The starting design is an 81-residue helical minibinder that lays its first helix against its target, the beta subunit of L(+)-tartrate dehydratase. All structures and outcomes described here are model predictions, untested by experiment.

Target sequence: MNEKENIIVRTPVTDDATLMSLKAGDVFYITGTIVTARDAVHERVIVEGMKLPIDLKGLAIFHAGPVMVREKDVWKCVSIGPTTSRRMEYFEYEFIERTGVKIIIGKGGMGPKTAEACKKYKAVYAIFPGGCGVLGASAVRRVAGVEWLDLGVPEALWILEVEKFGPLIVTIDTYGNNLADEIVNNAMRKRESIVQEALRRFSEK

Starting binder sequence: DIELLVIKIQAIFQLVPAEFGKKVVKDSMKAVKKLSKEEKEEFKKIYEEMFGGVEESEDMDDADRAMRSFLNELKEMSLDD

Co-folded model of the target and the binder:
């Protein structure tokens, strides 16, 4: 009987062993706390030097602009999907270093500075499948809070309690392997289809 | 294991540089066309469920456009081939 692993990572992450067991290409899910942090949050922390109003150590950040509605003093997440993570590449090494965040969730590939930080600080970067903001919202059990709402709803720090949030695909692991760079280069070298090379790589653990 | 294939193909669109978007669509269609009729039906259903709710108001980039193009080709695909 073949075992098919649904890997659940609980946040905050309290030991390195869990993330070190993940390799680029692995699929996993999160149960626990996720905090949204996109362009304006990164600018406030890294460029403006503002102190974060919440502790991100061991948590996951999601490069996302959610759709939120307020009903009878309770926030509800209608939709949440990633925005382009590459815009945060300039900030992300220092952001990981300063905040202690262990999981970065986004859209698209990230670059060598992010991979360096993932290796140094035993963090991972993972992508959430694009286009399905309602699927992401279905994993949100509760909107626990918001900070920096003056940035506007899509840019604020939303504190989310999630259950089995995903699927998430590890694209930079704690060893610094960057799947985005590897797939195209290997396909070109082997003169193979990019899709076939990627599918092969995802089958390796 | 069609759900996993859908997940992986969606990831490929995000990970590959935008200039390869049309090639990824073509190669992904080749992979789907090798599936049985029942598997093609399952692939379409799952892809529409996972890709559904396309955020027109979100930051739509070239990868998103390629994924939408792939969805359109899936809708046009014959299940009997």
């Amino acid at each position: 009987m073949n075992e098919k692993e649904n890997i659940i990572v609980r946040t905050p992450v309290t030991d390195d062993a869990t993330l070190m067991s993940l390799k680029a290409g692995d699929v996993f899910y999160i149960t626990g706390t996720i905090v949204t942090a996109r362009d304006a949050v990164h600018e406030r922390v890294i460029v403006e030097g503002m102190k974060l109003p919440i502790d991100l150590k061991g948590l996951a950040i999601f490069h996302a602009g959610p759709v939120m509605v307020r009903e009878k003093d309770v926030w509800k997440c209608v939709s949440i999907g990633p925005t382009t993570s590459r815009r945060m590449e300039y900030f992300e090494y220092e952001f990981i270093e300063r905040t202690g965040v262990k999981i970065i969730i986004g859209k698209g590939g990230m670059g060598p500075k992010t991979a360096e930080a993932c290796k140094k600080y035993k963090a991972v970067y993972a992508i959430f499948p694009g286009g399905c903001g309602v699927l992401g919202a279905s994993a949100v059990r509760r909107v626990a809070g918001v900070e920096w709402l003056d940035l506007g709803v899509p840019e604020a720090l939303w504190i989310l309690e999630v259950e089995k949030f995903g699927p998430l695909i590890v694209t930079i692991d704690t060893y610094g392997n960057n799947l985005a760079d590897e797939i195209v280069n290997n396909a070109m070298r082997k003169r193979e289809s990019i899709v076939q090379e990627a599918l092969r790589r995802f089958s390796e653990k | 294991d069609i759900e996993l294939l859908v997940i992986k193909i969606q990831a490929i669109f995000q990970l590959v540089p935008a200039e390869f978007g049309k090639k990824v669509v073509k190669d992904s269609m080749k992979a789907v066309k090798k599936l049985s009729k029942e598997e093609k039906e399952e692939f379409k259903k799952i892809y529409e469920e996972m890709f559904g709710g396309v955020e027109e108001s979100e930051d739509m980039d070239d990868a998103d456009r390629a994924m939408r193009s792939f969805l359109n080709e899936l809708k046009e695909m014959s299940l009997d081939d």

Along the binder's first helix, Leu5, Lys8 and Ile12 meet a helical stretch of the target running from Val195 to Phe202. Binder Ile7 rests on target Pro167 and Ile169, while binder Gln14 and Leu15 lie against target Ile127. Phe20, on the second helix, covers target Val184, Met188 and Ile194. The third helix, the loop after it and the fourth helix supply further contacts. Each mutant is built on the working design, meaning the best design so far, and is compared with it.

The first mutation is Glu3 to Phe, at a first-helix position that has no settled contact with the target. It makes predicted binding stronger. The new ring lies on target Pro167, and elsewhere binder Met50 gains contact with target Cys132, although a few other contacts lapse. Aromatic faces pack well against proline rings, which probably accounts for the gain. This mutant becomes the working design.

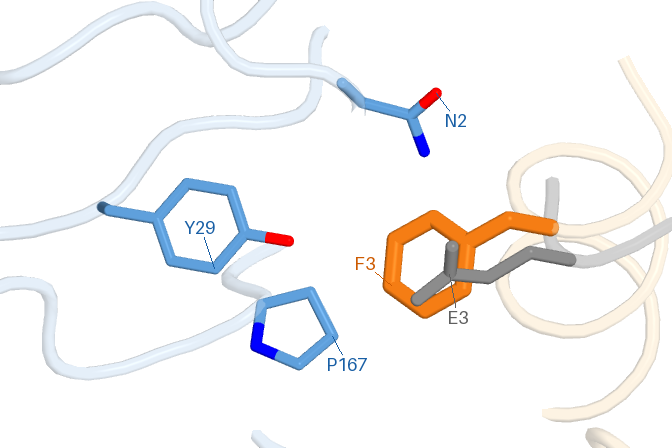
Glu3 to Phe, with the old side chain in gray, the new one in orange, and target Asn2, Tyr29 and Pro167 in blue. These views use one predicted model apiece and draw its polar contacts as dashes; the text goes by what most predictions agree on, which may be fewer bonds.

Met50, on the binder's third helix, touches target Pro129 and Cys132. Met50 to Phe is predicted to reduce affinity and is not kept. The ring trades both partners for target Leu135, and binder Gln10 loses touch with target Pro129. In these surroundings, the new contact apparently does not repay what is given up.

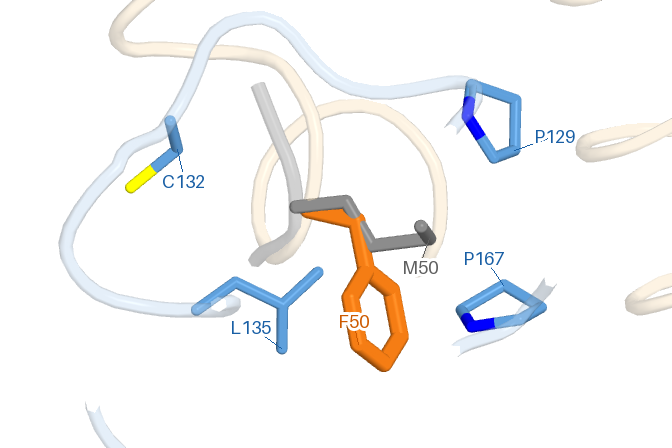
Met50 to Phe, with target Pro129, Cys132, Leu135 and Pro167.

In the binder loop after the third helix, Asp59 hydrogen-bonds to target Thr83 and Thr84 and forms a salt bridge with target Arg87. Carrying Asp59 to Tyr, the binder is impaired in predicted binding. The tyrosine finds no lasting partner. A small carboxylate suits this cluster of hydroxyls and positive charge, and its loss is the likely cost. Asp59 stays.

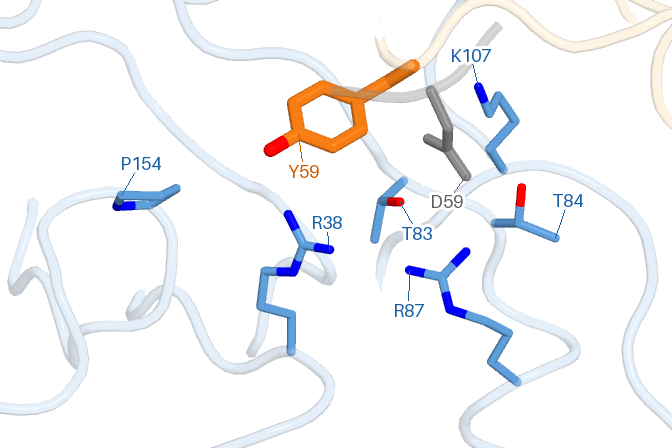
Asp59 to Tyr, with target residues including Thr83, Thr84 and Arg87.

The next mutant combines Gln14 to Lys, Asp61 to Glu and Asp64 to Phe. Gln14 lies against target Lys107 and Ile127 and hydrogen-bonds to the backbone of target Gly108 and Phe128. Asp61, in the loop, and Asp64, on the fourth helix, each pair with target Lys107. Computed binding deteriorates sharply, and the mutant is dropped. It cannot be placed reliably on the target, so its contacts are unknown. Adding a positive charge beside target Lys107 while removing a negative one is a plausible cause, but no single mutation can be blamed.

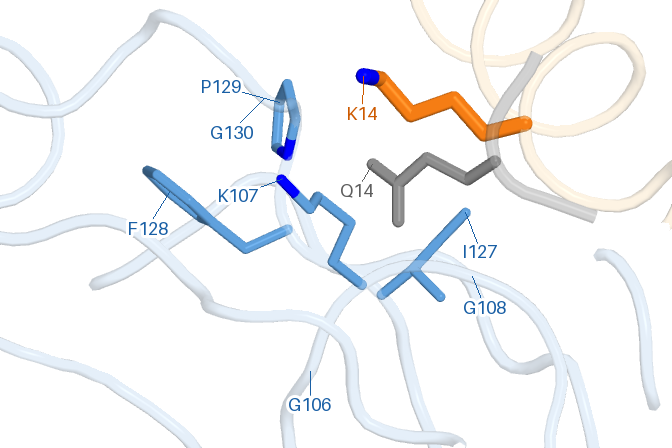
Gln14 to Lys, with target residues including Lys107, Gly108, Ile127 and Phe128.

Lys23, on the binder's second helix, leans on target Ile194. With Lys23 to Ile in place, the target is predicted to be engaged about as well as before. The isoleucine only grazes Ile194, so its greater hydrophobicity probably buries little extra surface. The working design keeps lysine.

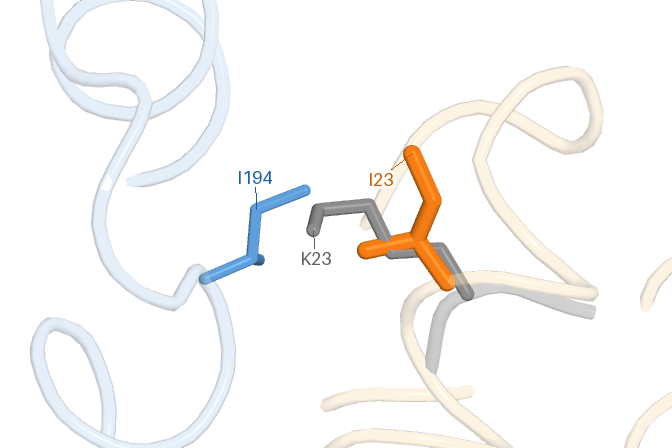
Lys23 to Ile beside target Ile194.

Asp1 to Ser, Gln10 to Leu and Tyr47 to Met come together. Gln10, on the first helix, touches target Pro129, while the terminal Asp1 and third-helix Tyr47 have no regular partners on the target. If we introduce these mutations, modelled binding stays about level. Leu10 keeps the proline contact, and Ser1 and Met47 remain unengaged, which suggests that the interface has changed little. None is carried forward.

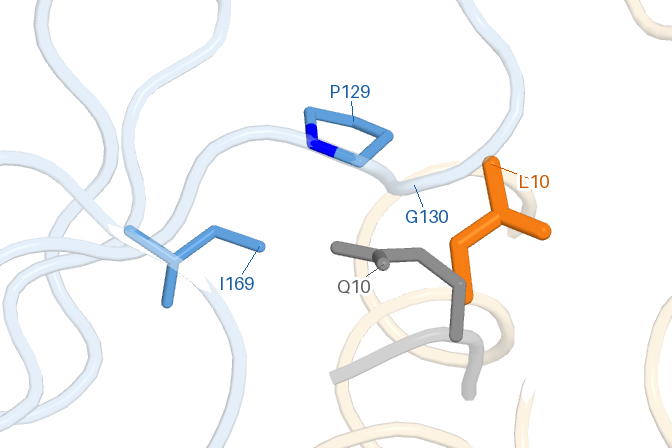
Gln10 to Leu, with target Pro129, Gly130 and Ile169.

Another mutant joins Ala11 to Tyr, Leu15 to Tyr and Asp59 to Trp. On the first helix, Ala11 touches target Phe202, and Leu15 sits among target Ile127, Thr171 and Leu179. Asp59 holds its polar links to target Thr83, Thr84 and Arg87. The combination makes predicted binding far weaker and is discarded. No dependable arrangement of the complex emerges. The tyrosines may crowd a closely fitted helix face while the loop loses its charge, though these effects cannot be separated here.

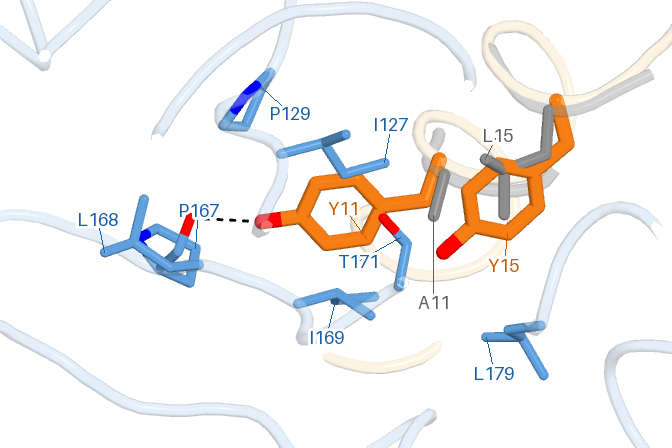
Leu15 to Tyr and Ala11 to Tyr, with target residues including Ile127, Ile169, Thr171 and Leu179.

Gln14 to Met, made alone, replaces the amide that bonds to the backbone of target Gly108 and Phe128. It is predicted to reduce affinity greatly. Methionine still occupies the site, touching target Lys107, Ile127, Phe128 and Pro129, but the hydrogen bonds are gone. Covering polar backbone groups without giving them a partner is costly, and that is probably why packing alone falls short. Gln14 is retained.

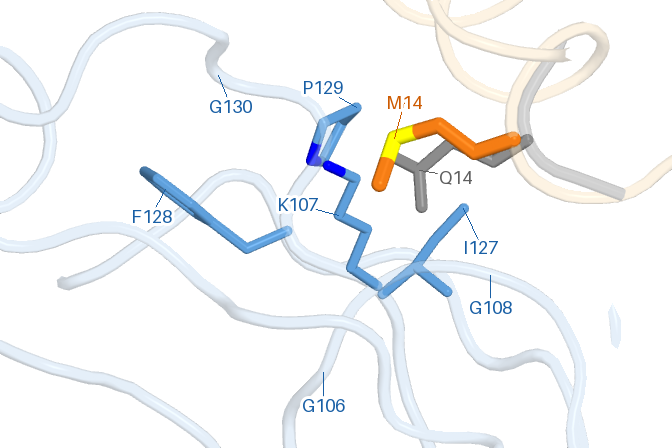
Gln14 to Met, with target residues including Lys107, Gly108, Ile127, Phe128 and Pro129.

Binder Phe20 spans target Val184, Met188 and Ile194. Carrying Phe20 to Met, the binder is essentially unchanged in predicted binding. Methionine keeps only the Ile194 contact, so this patch seems to tolerate a slimmer hydrophobic side chain. The mutation is not adopted.

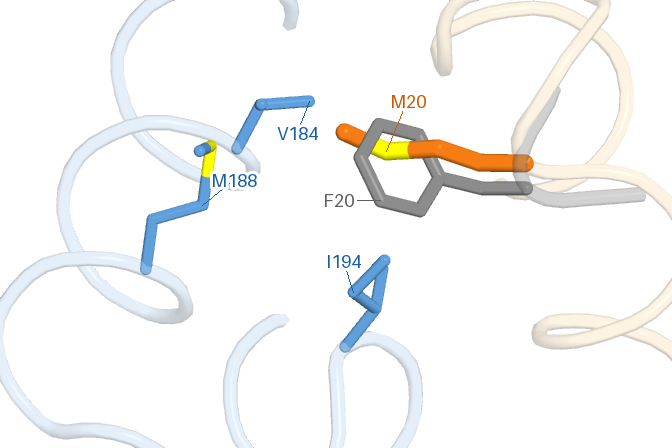
Phe20 to Met, with target Val184, Met188 and Ile194.

Asp59 to Trp is now made by itself, replacing the loop's partner for target Thr83, Thr84 and Arg87. Computed binding deteriorates relative to the working design, which keeps its aspartate. Like tyrosine, tryptophan makes no persistent contact here, reinforcing the inference that aromatic bulk cannot stand in for the polar network.

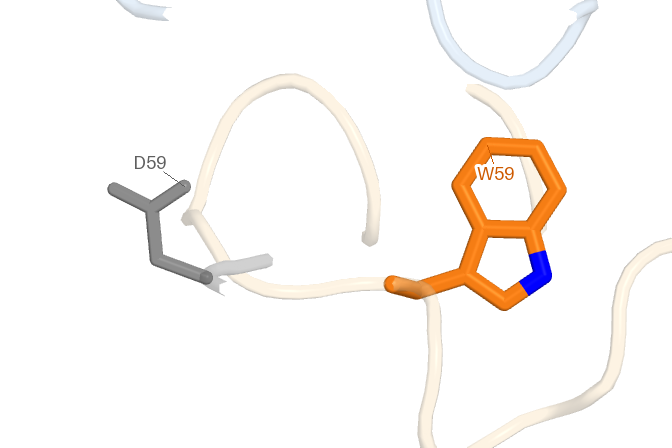
Asp59 to Trp, with the old binder laid onto the new pose and no target residue near enough to be drawn.

Ala11 to Val, Ile12 to Gly and Glu58 to Met form the next mutant. Ala11 meets target Phe202; Ile12 nestles among target Val195, Ala198, Leu199 and Phe202; and Glu58, in the loop, pairs with target Arg38. With these in place, the target is predicted to be engaged less well, and the set is dropped. The binder shifts position: Val11 reaches target Ile169, Gly12 merely brushes target Ala198, and Met58 has no stable partner. Lost packing, glycine's weak preference for helices and the missing salt bridge could all contribute.

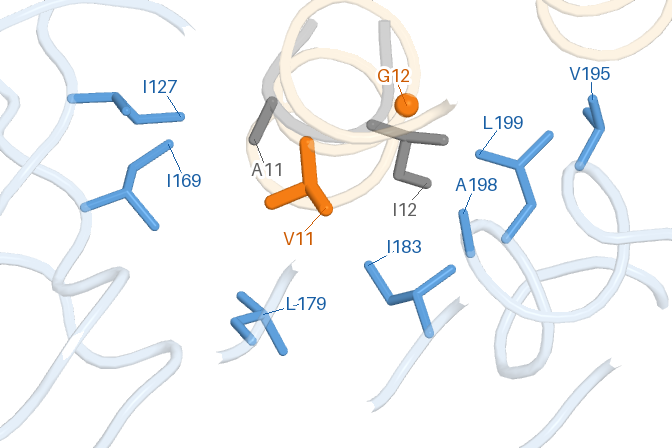
Ala11 to Val and Ile12 to Gly, with target residues including Ile169, Val195, Ala198 and Leu199.

Lys23 to Trp returns to the binder position resting on target Ile194. If we introduce it, we see looser predicted binding, so lysine stays. The indole hardly reaches Ile194, and binder Gln10 and Phe51 lose contact with target Pro129, as does binder Ala11 with target Phe202. The local contacts do not explain these more distant losses.

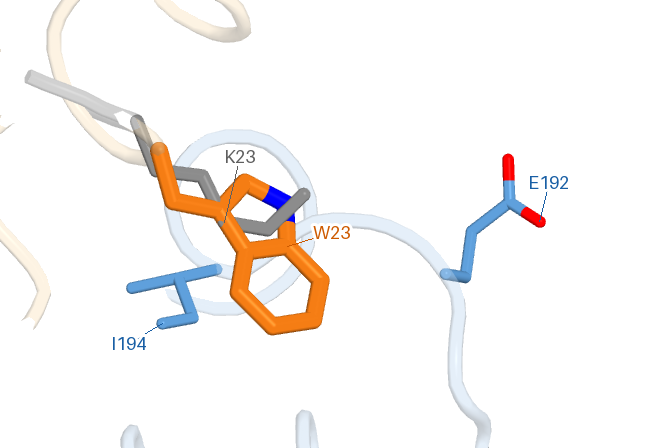
Lys23 to Trp, with target Glu192 and Ile194.

Lys8, on the binder's first helix, lies along target Leu199 and Phe202. Lys8 to Phe makes no appreciable difference to predicted binding. The ring keeps Phe202 and exchanges Leu199 for target Val27, while some second-helix contacts lapse. The trade appears roughly even, and the mutation is left out.

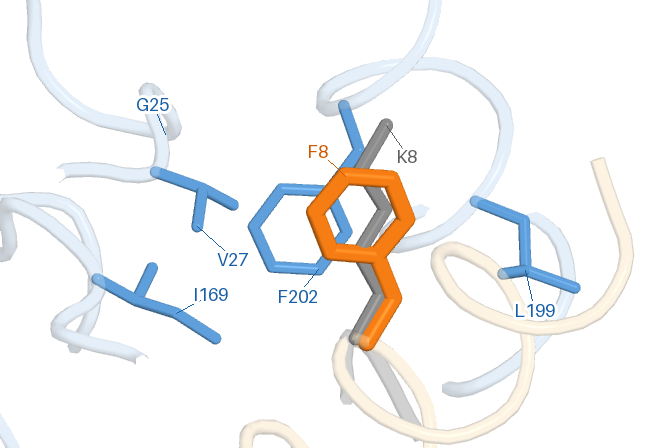
Lys8 to Phe, with target residues including Val27, Leu199 and Phe202.

Ala11 to Trp enlarges the small binder side chain that touches target Phe202. It is predicted to reduce affinity and is not kept. The tryptophan spreads over target Val27, Ile127, Pro129, Pro167, Leu168 and Ile169, and hydrogen-bonds to the backbone of Ile127. However, binder Phe3 and Ile7 both lose target Pro167, and Ile7 also loses target Ile169. The large ring seems to win its contacts at its neighbours' expense.

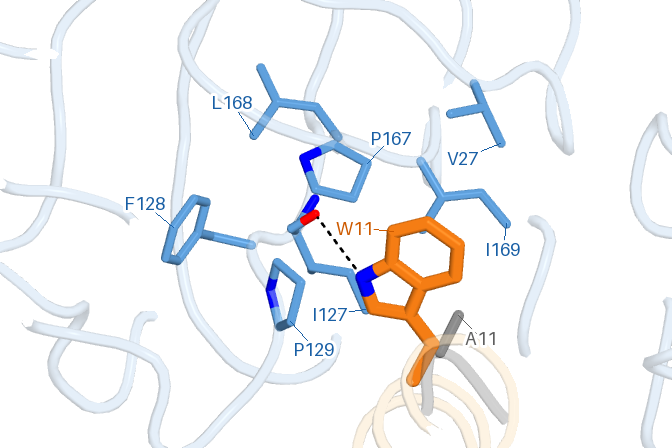
Ala11 to Trp, with target residues including Val27, Ile127, Pro167 and Ile169.

Lys8 to Arg, Phe20 to Tyr and Phe51 to Trp are made together. Lys8 touches target Leu199 and Phe202; Phe20 covers target Val184, Met188 and Ile194; and Phe51, on the third helix, meets target Pro129 and Cys132. Carrying all three, the binder is improved in predicted binding, and it becomes the working design. Each new side chain keeps those partners, while Arg8 adds a hydrogen bond to the target backbone at Phe202 and Trp51 adds one at Gly130. Gaining hydrogen bonds without surrendering that packing is the likely advantage, though no one mutation can claim it.

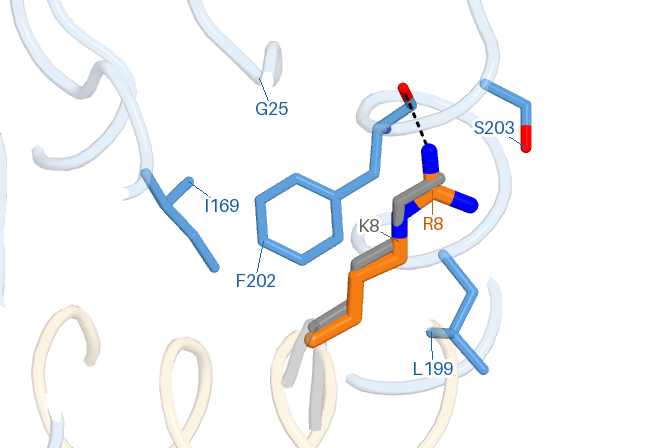
Lys8 to Arg, with target residues including Leu199, Phe202 and Ser203.

Met50 to Phe is made on this new background, where the methionine again touches target Pro129 and Cys132. Computed binding improves, and the mutation is kept. This time the ring reaches target Leu135 while holding on to Cys132. Binder Trp51 gives up Cys132 and settles against target Gly130, and binder Gln10 exchanges its contact with target Pro129 for a hydrogen bond to the Gly130 backbone. The neighbouring tryptophan may be what lets the phenylalanine fit, although the background also differs at positions 8 and 20.

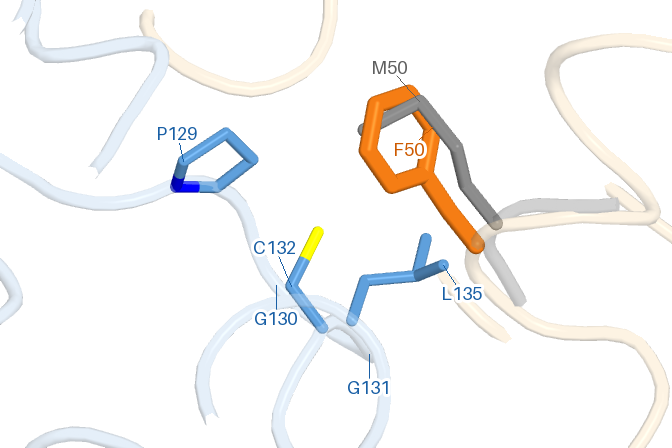
Met50 to Phe, with target Pro129, Gly130, Gly131, Cys132 and Leu135.

This mutant is the best design overall, carrying Glu3 to Phe, Lys8 to Arg, Phe20 to Tyr, Met50 to Phe and Phe51 to Trp. It is predicted to bind far better than the starting design, and its interface is modelled with confidence.

Final binder sequence: DIFLLVIRIQAIFQLVPAEYGKKVVKDSMKAVKKLSKEEKEEFKKIYEEFWGGVEESEDMDDADRAMRSFLNELKEMSLDD

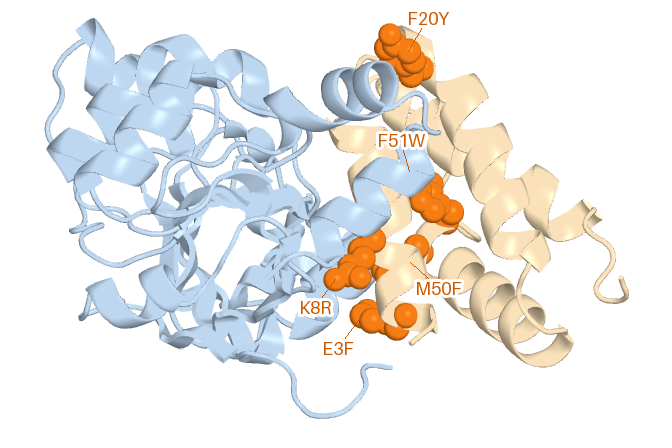
The whole final complex, with the target in pale blue, the binder in pale orange and the side chains that differ from the start as orange spheres.

Against this target, the predictions favor a first helix with a closely fitted hydrophobic face: an aromatic ring at binder position 3 over target Pro167, aliphatic side chains at 7, 12 and 15, and a small residue at 11. Within that face they favor glutamine at 14, whose amide satisfies the backbone of target Gly108 and Phe128. Aspartate is preferred at binder position 59, although its contacts do not persist in the final model, and binder Asp64 keeps its pairing with target Lys107. Positions 8 and 20 accept more than one side chain able to pack. The best combination has Arg8 and Trp51 both packing and bonding to the target backbone, along with Tyr20, and only in that setting is Phe50 favored over methionine. The predictions argue against a nonpolar replacement at 14, aromatic rings at 59, and tryptophan at 11 or 23. Less certainly, because these mutations came in groups, they also argue against removing the side chain at 12, enlarging the one at 15, or upsetting the charges around target Lys107.